Tuning a minibinder against the N-terminal domain of a type I restriction-modification subunit M

The binder covered a mostly helical surface of its target, the N-terminal domain of a type I restriction-modification system subunit M protein from Gammaproteobacteria. Aromatic and aliphatic side chains lined this surface, with charged residues and loops around its edges. The binder, a 94-residue minibinder, lay across it with its first two helices. All structures and outcomes here were computed predictions, and none was measured.

Target sequence: MAIKKSELYSSLWKSCDELRGGMDASQYKDYVLVLLFVKYVSDKYAGDPNSLIEVPEGGSFADMVALKGDKEIGDKINKIIARLAEANNLTGVIDVADFNDQERLGKGKEMVDRLSNLVSIFNSPGLDFRSNRAQGDDILGDAYEYLR

Starting binder sequence: RSERERRRRRVIKALFFYISFKFFKKLFEFAEERGGEDEEAMEELLELFISSLDYAEELVRRSRNGDKEEVEKLIKEFIKELGRKAARFLDKLQ

Predicted complex (target, then binder):
């Protein structure tokens, strides 16, 4: 079943928006952008010794997926992002959002469920940047054609 | 010599992605101020962000073989392209 890129991004945003709770858009965007970035670089570069972006051990999107249900998921997501940032000289750029912020994300089980579900949205089979490595022009071509 | 070149490449890489992140954070803030928080606008912003990351990757690859003057030219080209994408996006919000 083929899904258009525009439908994929629309579905992604709807799912993320349903989980934001009481945050306004400016607060929520920081979480979505950094998760999208980590997913993007993990799909493209993890396991590639010649990679443009270094994806260190403990700094990948797969490491976030392994945290689903973890009672310390917020703090541990912060640490994953910090490792990725430090490896690439991106400290202060991608590690600004606090995934352990209880005022924005809730407490206890509420935070664990919210972050676990948020990570699951980005783990969707349709959201896959690895195809850019084999036939990446198809994904970019569709996006550019739509945006012209 | 080799370590110096490796450090140069890390700095250039960081600069392109730094520009992408800072630019799109500001674009999101600007879109919010213009009432562009609806689902369609946010979808387009996410697509533009990914496209800019792909473009940044291409320009970093081209910069690996360039001297300082060529790298500066590529950075200016990148900033100009981001500005064009932002202008097109903002025109659609009206």
């Amino acid at each position: 079943m083929a899904i258009k890129k525009s439908e994929l991004y629309s579905s992604l945003w709807k799912s993320c928006d349903e989980l934001r709770g009481g945050m306004d858009a400016s607060q929520y965007k920081d979480y979505v952008l950094v998760l999208l970035f980590v997913k993007y670089v993990s799909d493209k570069y993890a396991g590639d010794p010649n990679s443009l972006i270094e994806v260190p051990e403990g700094g990948s999107f797969a490491d976030m997926v392994a945290l689903k249900g973890d009672k310390e998921i917020g703090d541990k997501i912060n640490k994953i992002i910090a490792r990725l940032a430090e490896a690439n000289n991106l400290t202060g750029v991608i590690d600004v959002a606090d995934f352990n912020d209880q005022e924005r994300l809730g407490k206890g089980k509420e935070m664990v469920d919210r972050l676990s579900n948020l990570v699951s949205i980005f783990n969707s089979p349709g959201l896959d940047f690895r195809s850019n490595r084999a036939q990446g022009d198809d994904i970019l071509g569709d996006a550019y054609e739509y945006l012209r | 010599r080799s370590e110096r070149e490796r450090r140069r490449r890390r700095v250039i890489k960081a600069l392109f992605f730094y520009i992408s992140f800072k630019f799109f954070k500001k674009l999101f803030e600007f879109a919010e101020e213009r009432g562009g928080e609806d689902e369609e606008a946010m979808e387009e912003l996410l697509e533009l962000f990914i496209s800019s990351l792909d473009y940044a990757e291409e320009l970093v690859r081209r910069s690996r073989n360039g001297d300082k003057e060529e790298v500066e030219k590529l950075i200016k080209e990148f900033i100009k392209e981001l500005g064009r994408k932002a202008a097109r996006f903002l025109d659609k919000l009206q």

Each mutant was built on the best design so far, called the parent, and compared with it. Substitutions always refer to the binder.

The first mutant, D54N, was predicted to perform like the parent. In the binder's second helix, D54 had formed a hydrogen bond to target Y40 and a salt bridge with target K44, and had touched target L140. Asparagine gave up the charge and the L140 contact but hydrogen bonded to both Y40 and K44, which suggested that a neutral polar group could serve here. The parent was kept.

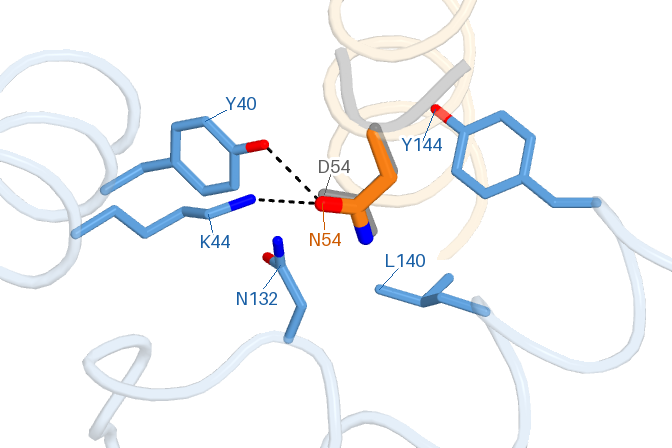
D54N near target Y40, K44 and L140, with the old side chain in gray, the new one in orange and target residues in blue. Throughout, dashed lines are the polar contacts of just the one model drawn; some don't hold up in repeat predictions, and the text doesn't count them.

When K13Y was made in the first helix, predicted binding rose sharply. The lysine had rested against target L52 and I53, with hydrogen bonds to the L52 backbone and to target N88. Tyrosine lost those bonds but stayed against both aliphatic residues, which probably suited a broad ring better than a charged chain. Nearby, binder R6 gained a hydrogen bond to the backbone of target P49, and binder R10 gained bonds to target S51, so a better seating of the helix on this loop may have contributed. K13Y was carried forward.

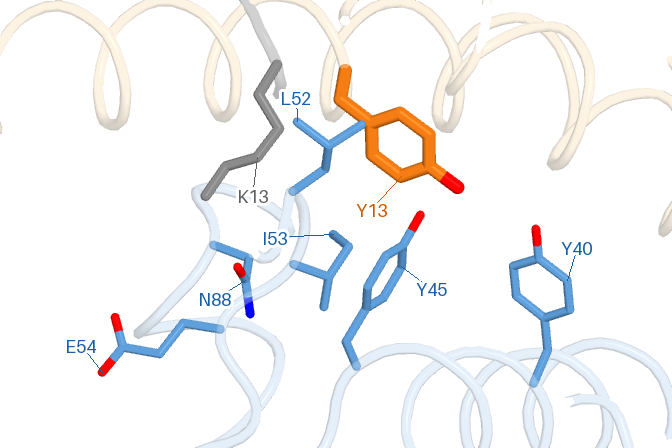
K13Y beside target Y45, L52, I53 and N88.

With R10F, the modelled interaction was severely undermined. One turn from binder Y13, R10 had hydrogen bonded to the backbone and side chain of target S51, lain against target L52 and formed a salt bridge with target E54. Phenylalanine can supply neither the hydrogen bonds nor the charge, a likely reason why the mutant could not be placed on the target with confidence. R10 stayed.

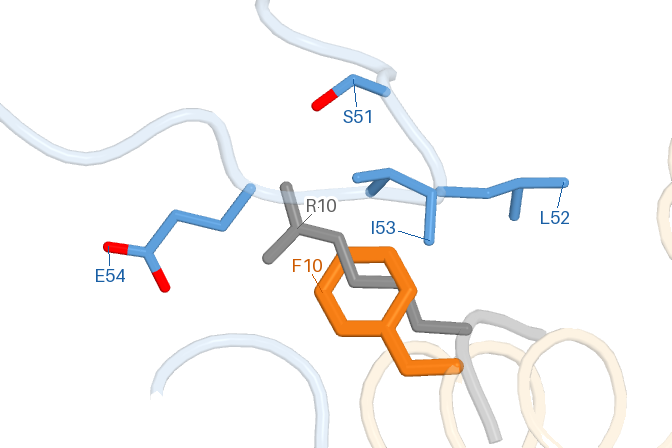
R10F next to target S51, L52, I53 and E54.

The L53S mutant was predicted to fall far short of the parent. Binder L53, in the second helix, had nestled against the rings of target F37 and Y40. With serine, no reliable bound arrangement emerged. A small hydroxyl side chain would presumably leave a gap against these aromatic residues, and the leucine was retained.

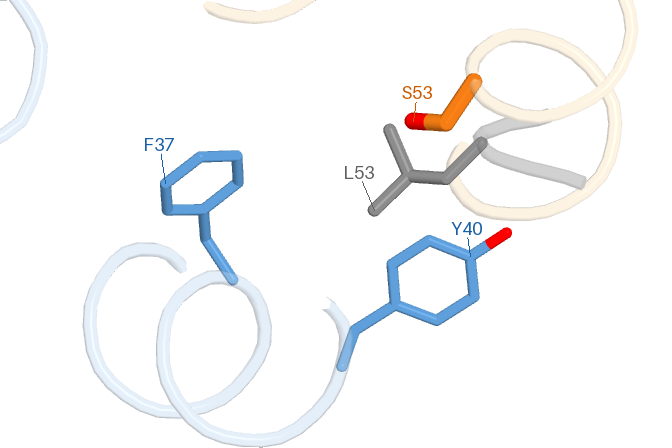
L53S facing target F37 and Y40.

Making R61N raised predicted binding. Near the end of the second helix, R61 had hydrogen bonded to the backbone of target N50 and leaned on target L52, whereas the shorter asparagine only grazed L52. Meanwhile binder R6 traded its bond to target P49 for contact with N50, and binder R9 reached L52. Removing a long cationic chain may have made room for these arginines, though the contacts did not settle the cause. R61N joined K13Y in the parent.

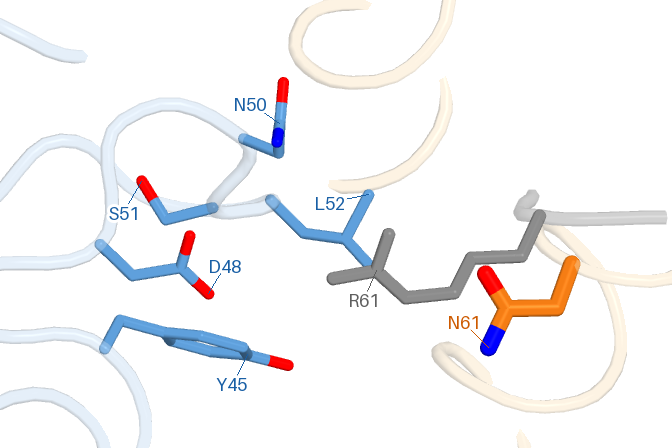
R61N near target N50, S51 and L52.

Under F17Y + F28R + L53D, the predicted interaction was badly weakened, and no dependable complex was obtained. In the parent, binder F17 had contacted target F37, L90 and I94, binder F28 had lain along target K29 and L33, and binder L53 had met target Y40. All three substitutions put polar or charged groups into largely nonpolar contacts. L53D echoed the serine result, but the loss could not be assigned to any single change. None was kept.

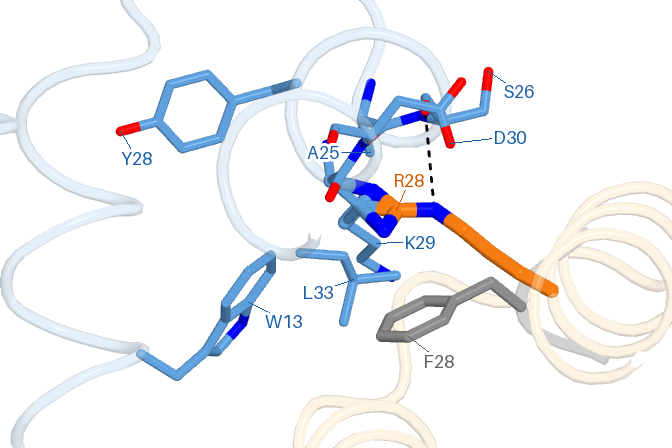
F28R, one of the three substitutions, near target W13, K29, D30 and L33.

The F17I + K25N + E43G mutant outperformed the parent in the prediction. In the first helix, isoleucine 17 kept the phenylalanine's contacts with target F37 and L90 and exchanged target I94 for I53. Binder N25 still touched target K29 but lacked the lysine's salt bridge with target D30. In the second helix, glycine 43 shed most of the glutamate's contact with target Y9, S10 and W13. Elsewhere, binder Y13 gained a hydrogen bond to target Y45, and binder F21 shifted from target L33 to F37. Smaller side chains may have let the helices settle more comfortably, but no substitution was tested alone. All three were carried forward.

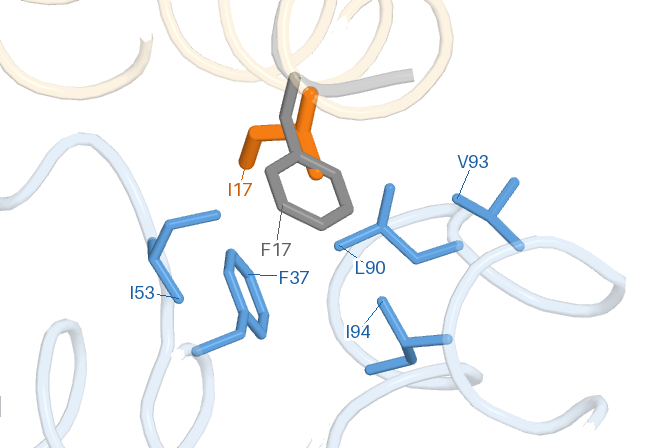
F17I, one of the three substitutions, among target F37, I53, L90 and I94.

When L46M was introduced, predicted binding stayed put. Binder L46 sat in a hydrophobic pocket formed by target L12, W13, V32 and L36, and methionine reached the same residues. The pocket appeared to accept either nonpolar chain, and the parent was unchanged.

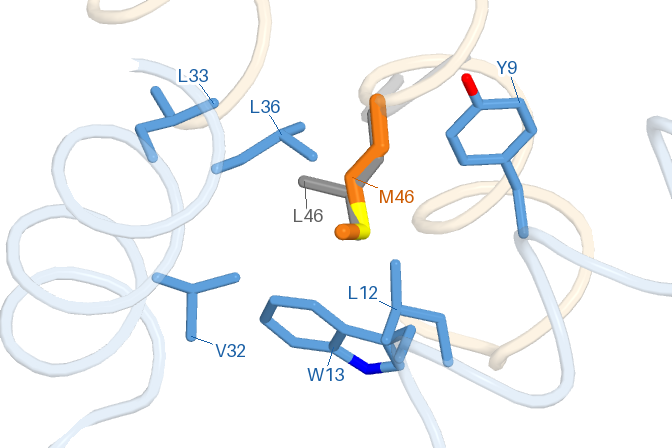
L46M among target L12, W13, V32 and L36.

E57A left the modelled interaction essentially undisturbed. Binder E57 had formed salt bridges with target K44 and R133, hydrogen bonded to target Y45 and contacted target L52. Alanine merely brushed Y45 and L52, and the bond from binder Y13 to Y45 also disappeared. Charged pairs can contribute little when water competes for them, which may explain the indifference. E57 remained.

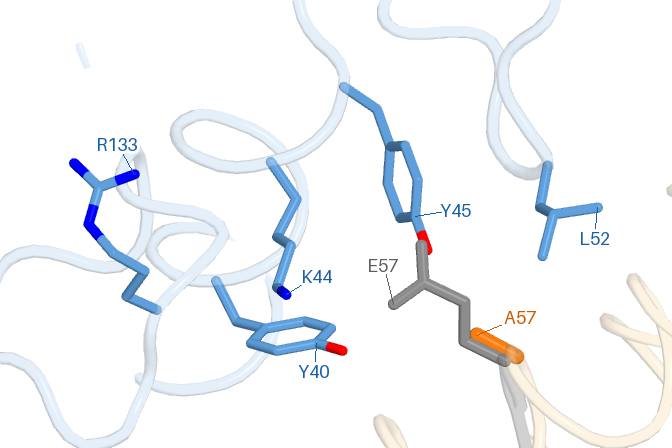
E57A near target K44, Y45, L52 and R133.

The I17M + M42I + E47Q mutant was predicted to underperform the parent. Binder M17 held target F37 and L90 but lost I53. In the second helix, I42 still met target W13, while Q47 kept target K5 and Y9 and added a hydrogen bond to the backbone of target S6. Binder Y13 and E32 lost their bonds to target Y45 and the S26 backbone, respectively. A poorer fit at position 17 was one possible cause, but it was not isolated. The set was dropped.

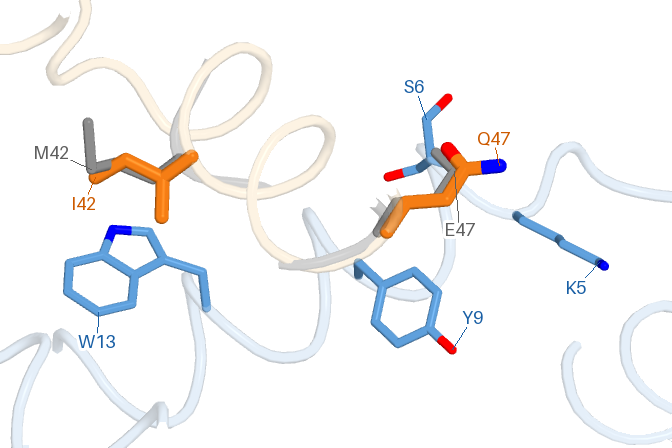
E47Q and M42I near target K5, S6, Y9 and W13.

On making E40K, predicted binding held level. Glutamate and lysine alike only skimmed target S10, so this second-helix position seemed too peripheral for its charge to matter. Binder E32 again lost its bond to the target S26 backbone, this time without a clear penalty. The parent was kept.

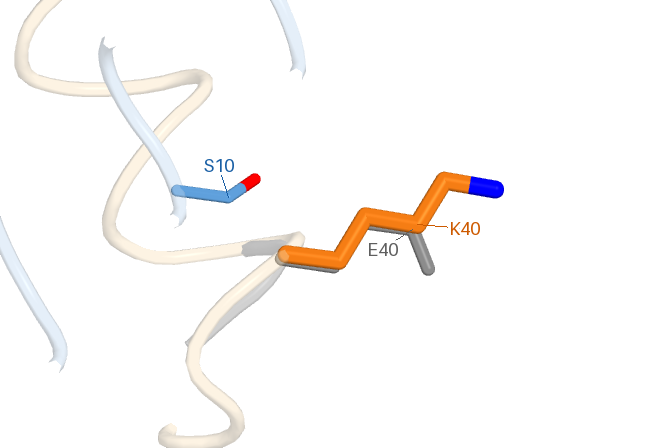
E40K beside target S10.

With I50K, the computed interaction was about as strong as before. Binder I50 had contacted target Y9, L36, Y40 and F129, and lysine retained just Y40 and F129. Its methylene chain may have stood in for part of the isoleucine, but the contacts did not fully explain why a charge was tolerated in such nonpolar surroundings. I50 stayed.

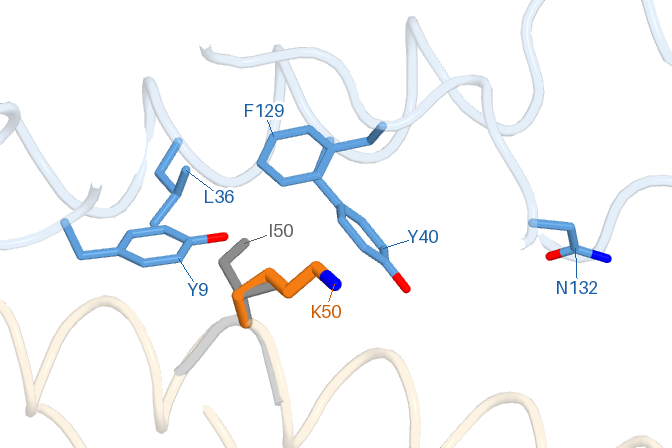
I50K among target Y9, L36, Y40 and F129.

The E39S mutant matched the parent in the prediction. At the start of the binder's second helix, both side chains touched target K14. The glutamate had no salt bridge with it in this parent, so there was probably little to lose. The substitution was not adopted.

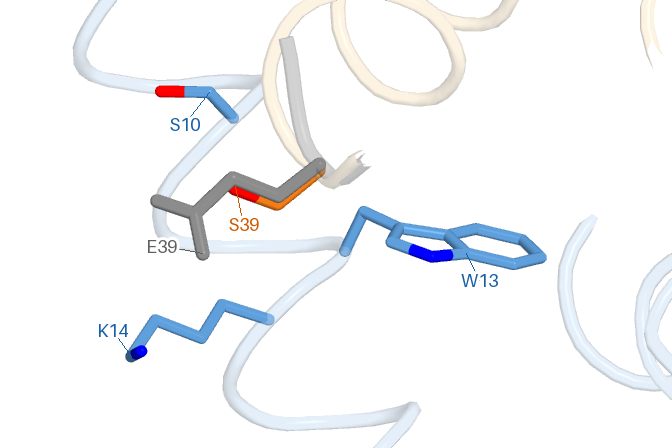
E39S near target S10, W13 and K14.

When E44L + L46M + K92R were made together, predicted binding scarcely moved. Binder positions 44, in the second helix, and 92, in the third, had no consistent contact with the target before or after. Binder M46 stayed in its pocket, exchanging target V32 for Y9, and the result agreed with that of L46M alone. The parent stood.

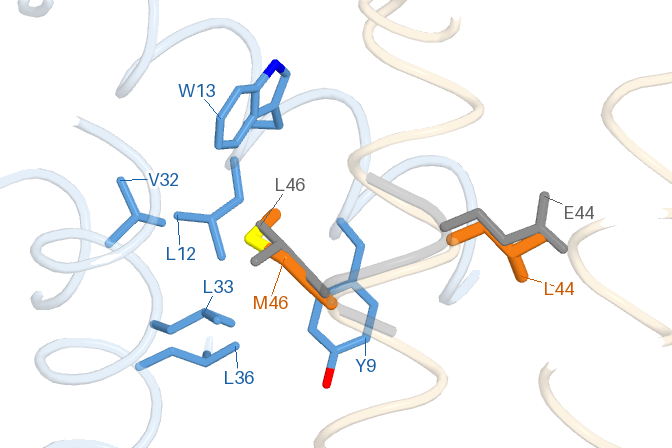
L46M and E44L, shown with target Y9, L12, W13, V32 and L36.

R6L + E40K + L46M left the predicted interaction much as it was. Early in the first helix, binder R6 had hydrogen bonded to the backbone of target P49, and leucine touched target N50 instead. Binder K40 remained at the fringe by target S10, and M46 kept the leucine's pocket contacts. The R6 bond thus looked dispensable, though none of these substitutions was retained.

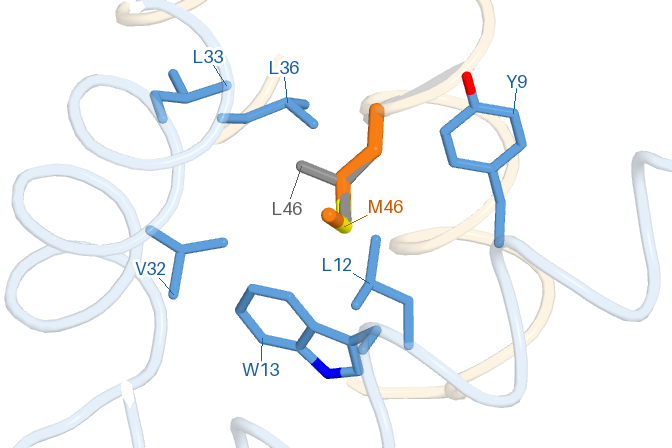
L46M, one of the three substitutions, among target L12, W13, V32 and L36.

The V60I mutant was predicted to perform on a par with the parent. Late in the binder's second helix, valine and isoleucine both rested against target L52. The extra carbon found no new partner, and V60 was kept.

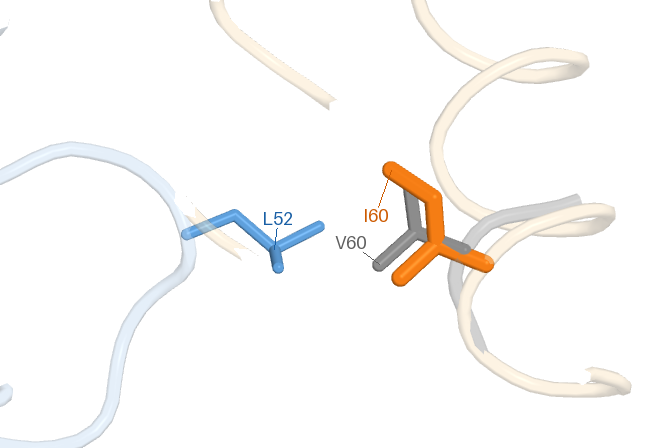
V60I against target L52.

After R6L + Y18S + E57G, predicted binding was about the same. Binder L6 again swapped the bond to target P49 for contact with target N50, and S18 touched target V93 as the tyrosine had. Glycine 57 gave up the links to target K44, R133 and Y45, keeping only a faint contact with target L52. As with E57A, that polar network appeared expendable. The parent was retained.

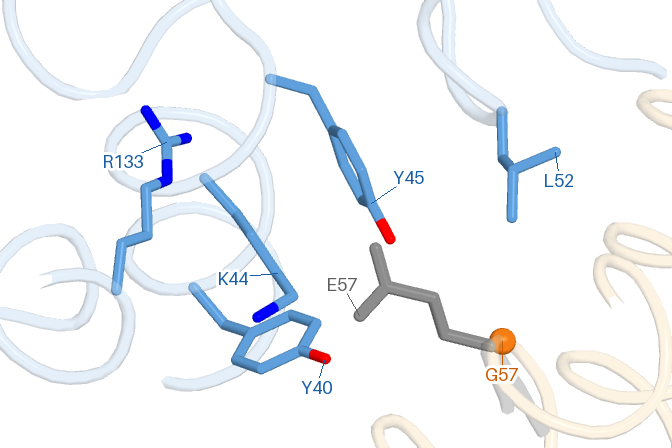
E57G, one of the three substitutions, near target K44, Y45, L52 and R133.

The best design overall carried K13Y + F17I + K25N + E43G + R61N. It was predicted to bind far better than the starting binder, with a confidently modelled interface.

Final binder sequence: RSERERRRRRVIYALFIYISFKFFNKLFEFAEERGGEDEEAMGELLELFISSLDYAEELVNRSRNGDKEEVEKLIKEFIKELGRKAARFLDKLQ

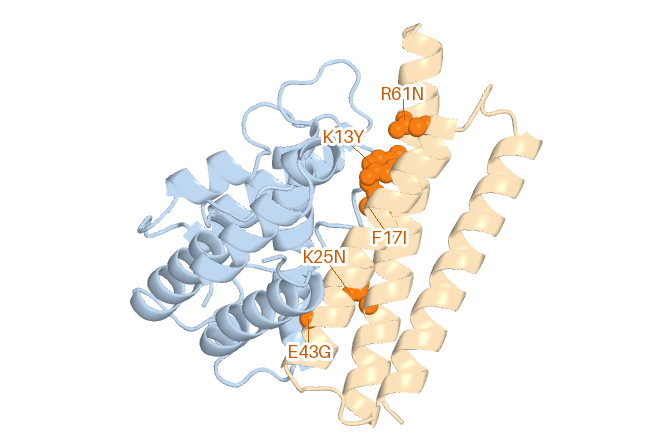
The final complex, with the target in pale blue, the binder in pale orange and the side chains that differ from the start as orange spheres.

For this target, the predictions favored a binder that gripped the loop from P49 to E54 and covered the neighboring hydrophobic helical face. The clearest preferences were for tyrosine at binder position 13 against target L52 and I53, arginine at 10 for hydrogen bonding to the loop, and leucine at 53 against target F37 and Y40. Asparagine was favored over arginine at 61, and I17, N25 and G43 were favored as a set. Binder F21, F28 and F49 added nonpolar coverage, though they were never tested singly, and position 46 accepted leucine or methionine.

Binder positions 6, 18, 39, 40, 50, 54, 57 and 60 tolerated the replacements tried, so even salt bridges and hydrogen bonds were a poor guide to importance. The predictions argued against phenylalanine at 10, a small polar residue at 53, combined polar substitutions at 17, 28 and 53, and the combination I17M + M42I + E47Q.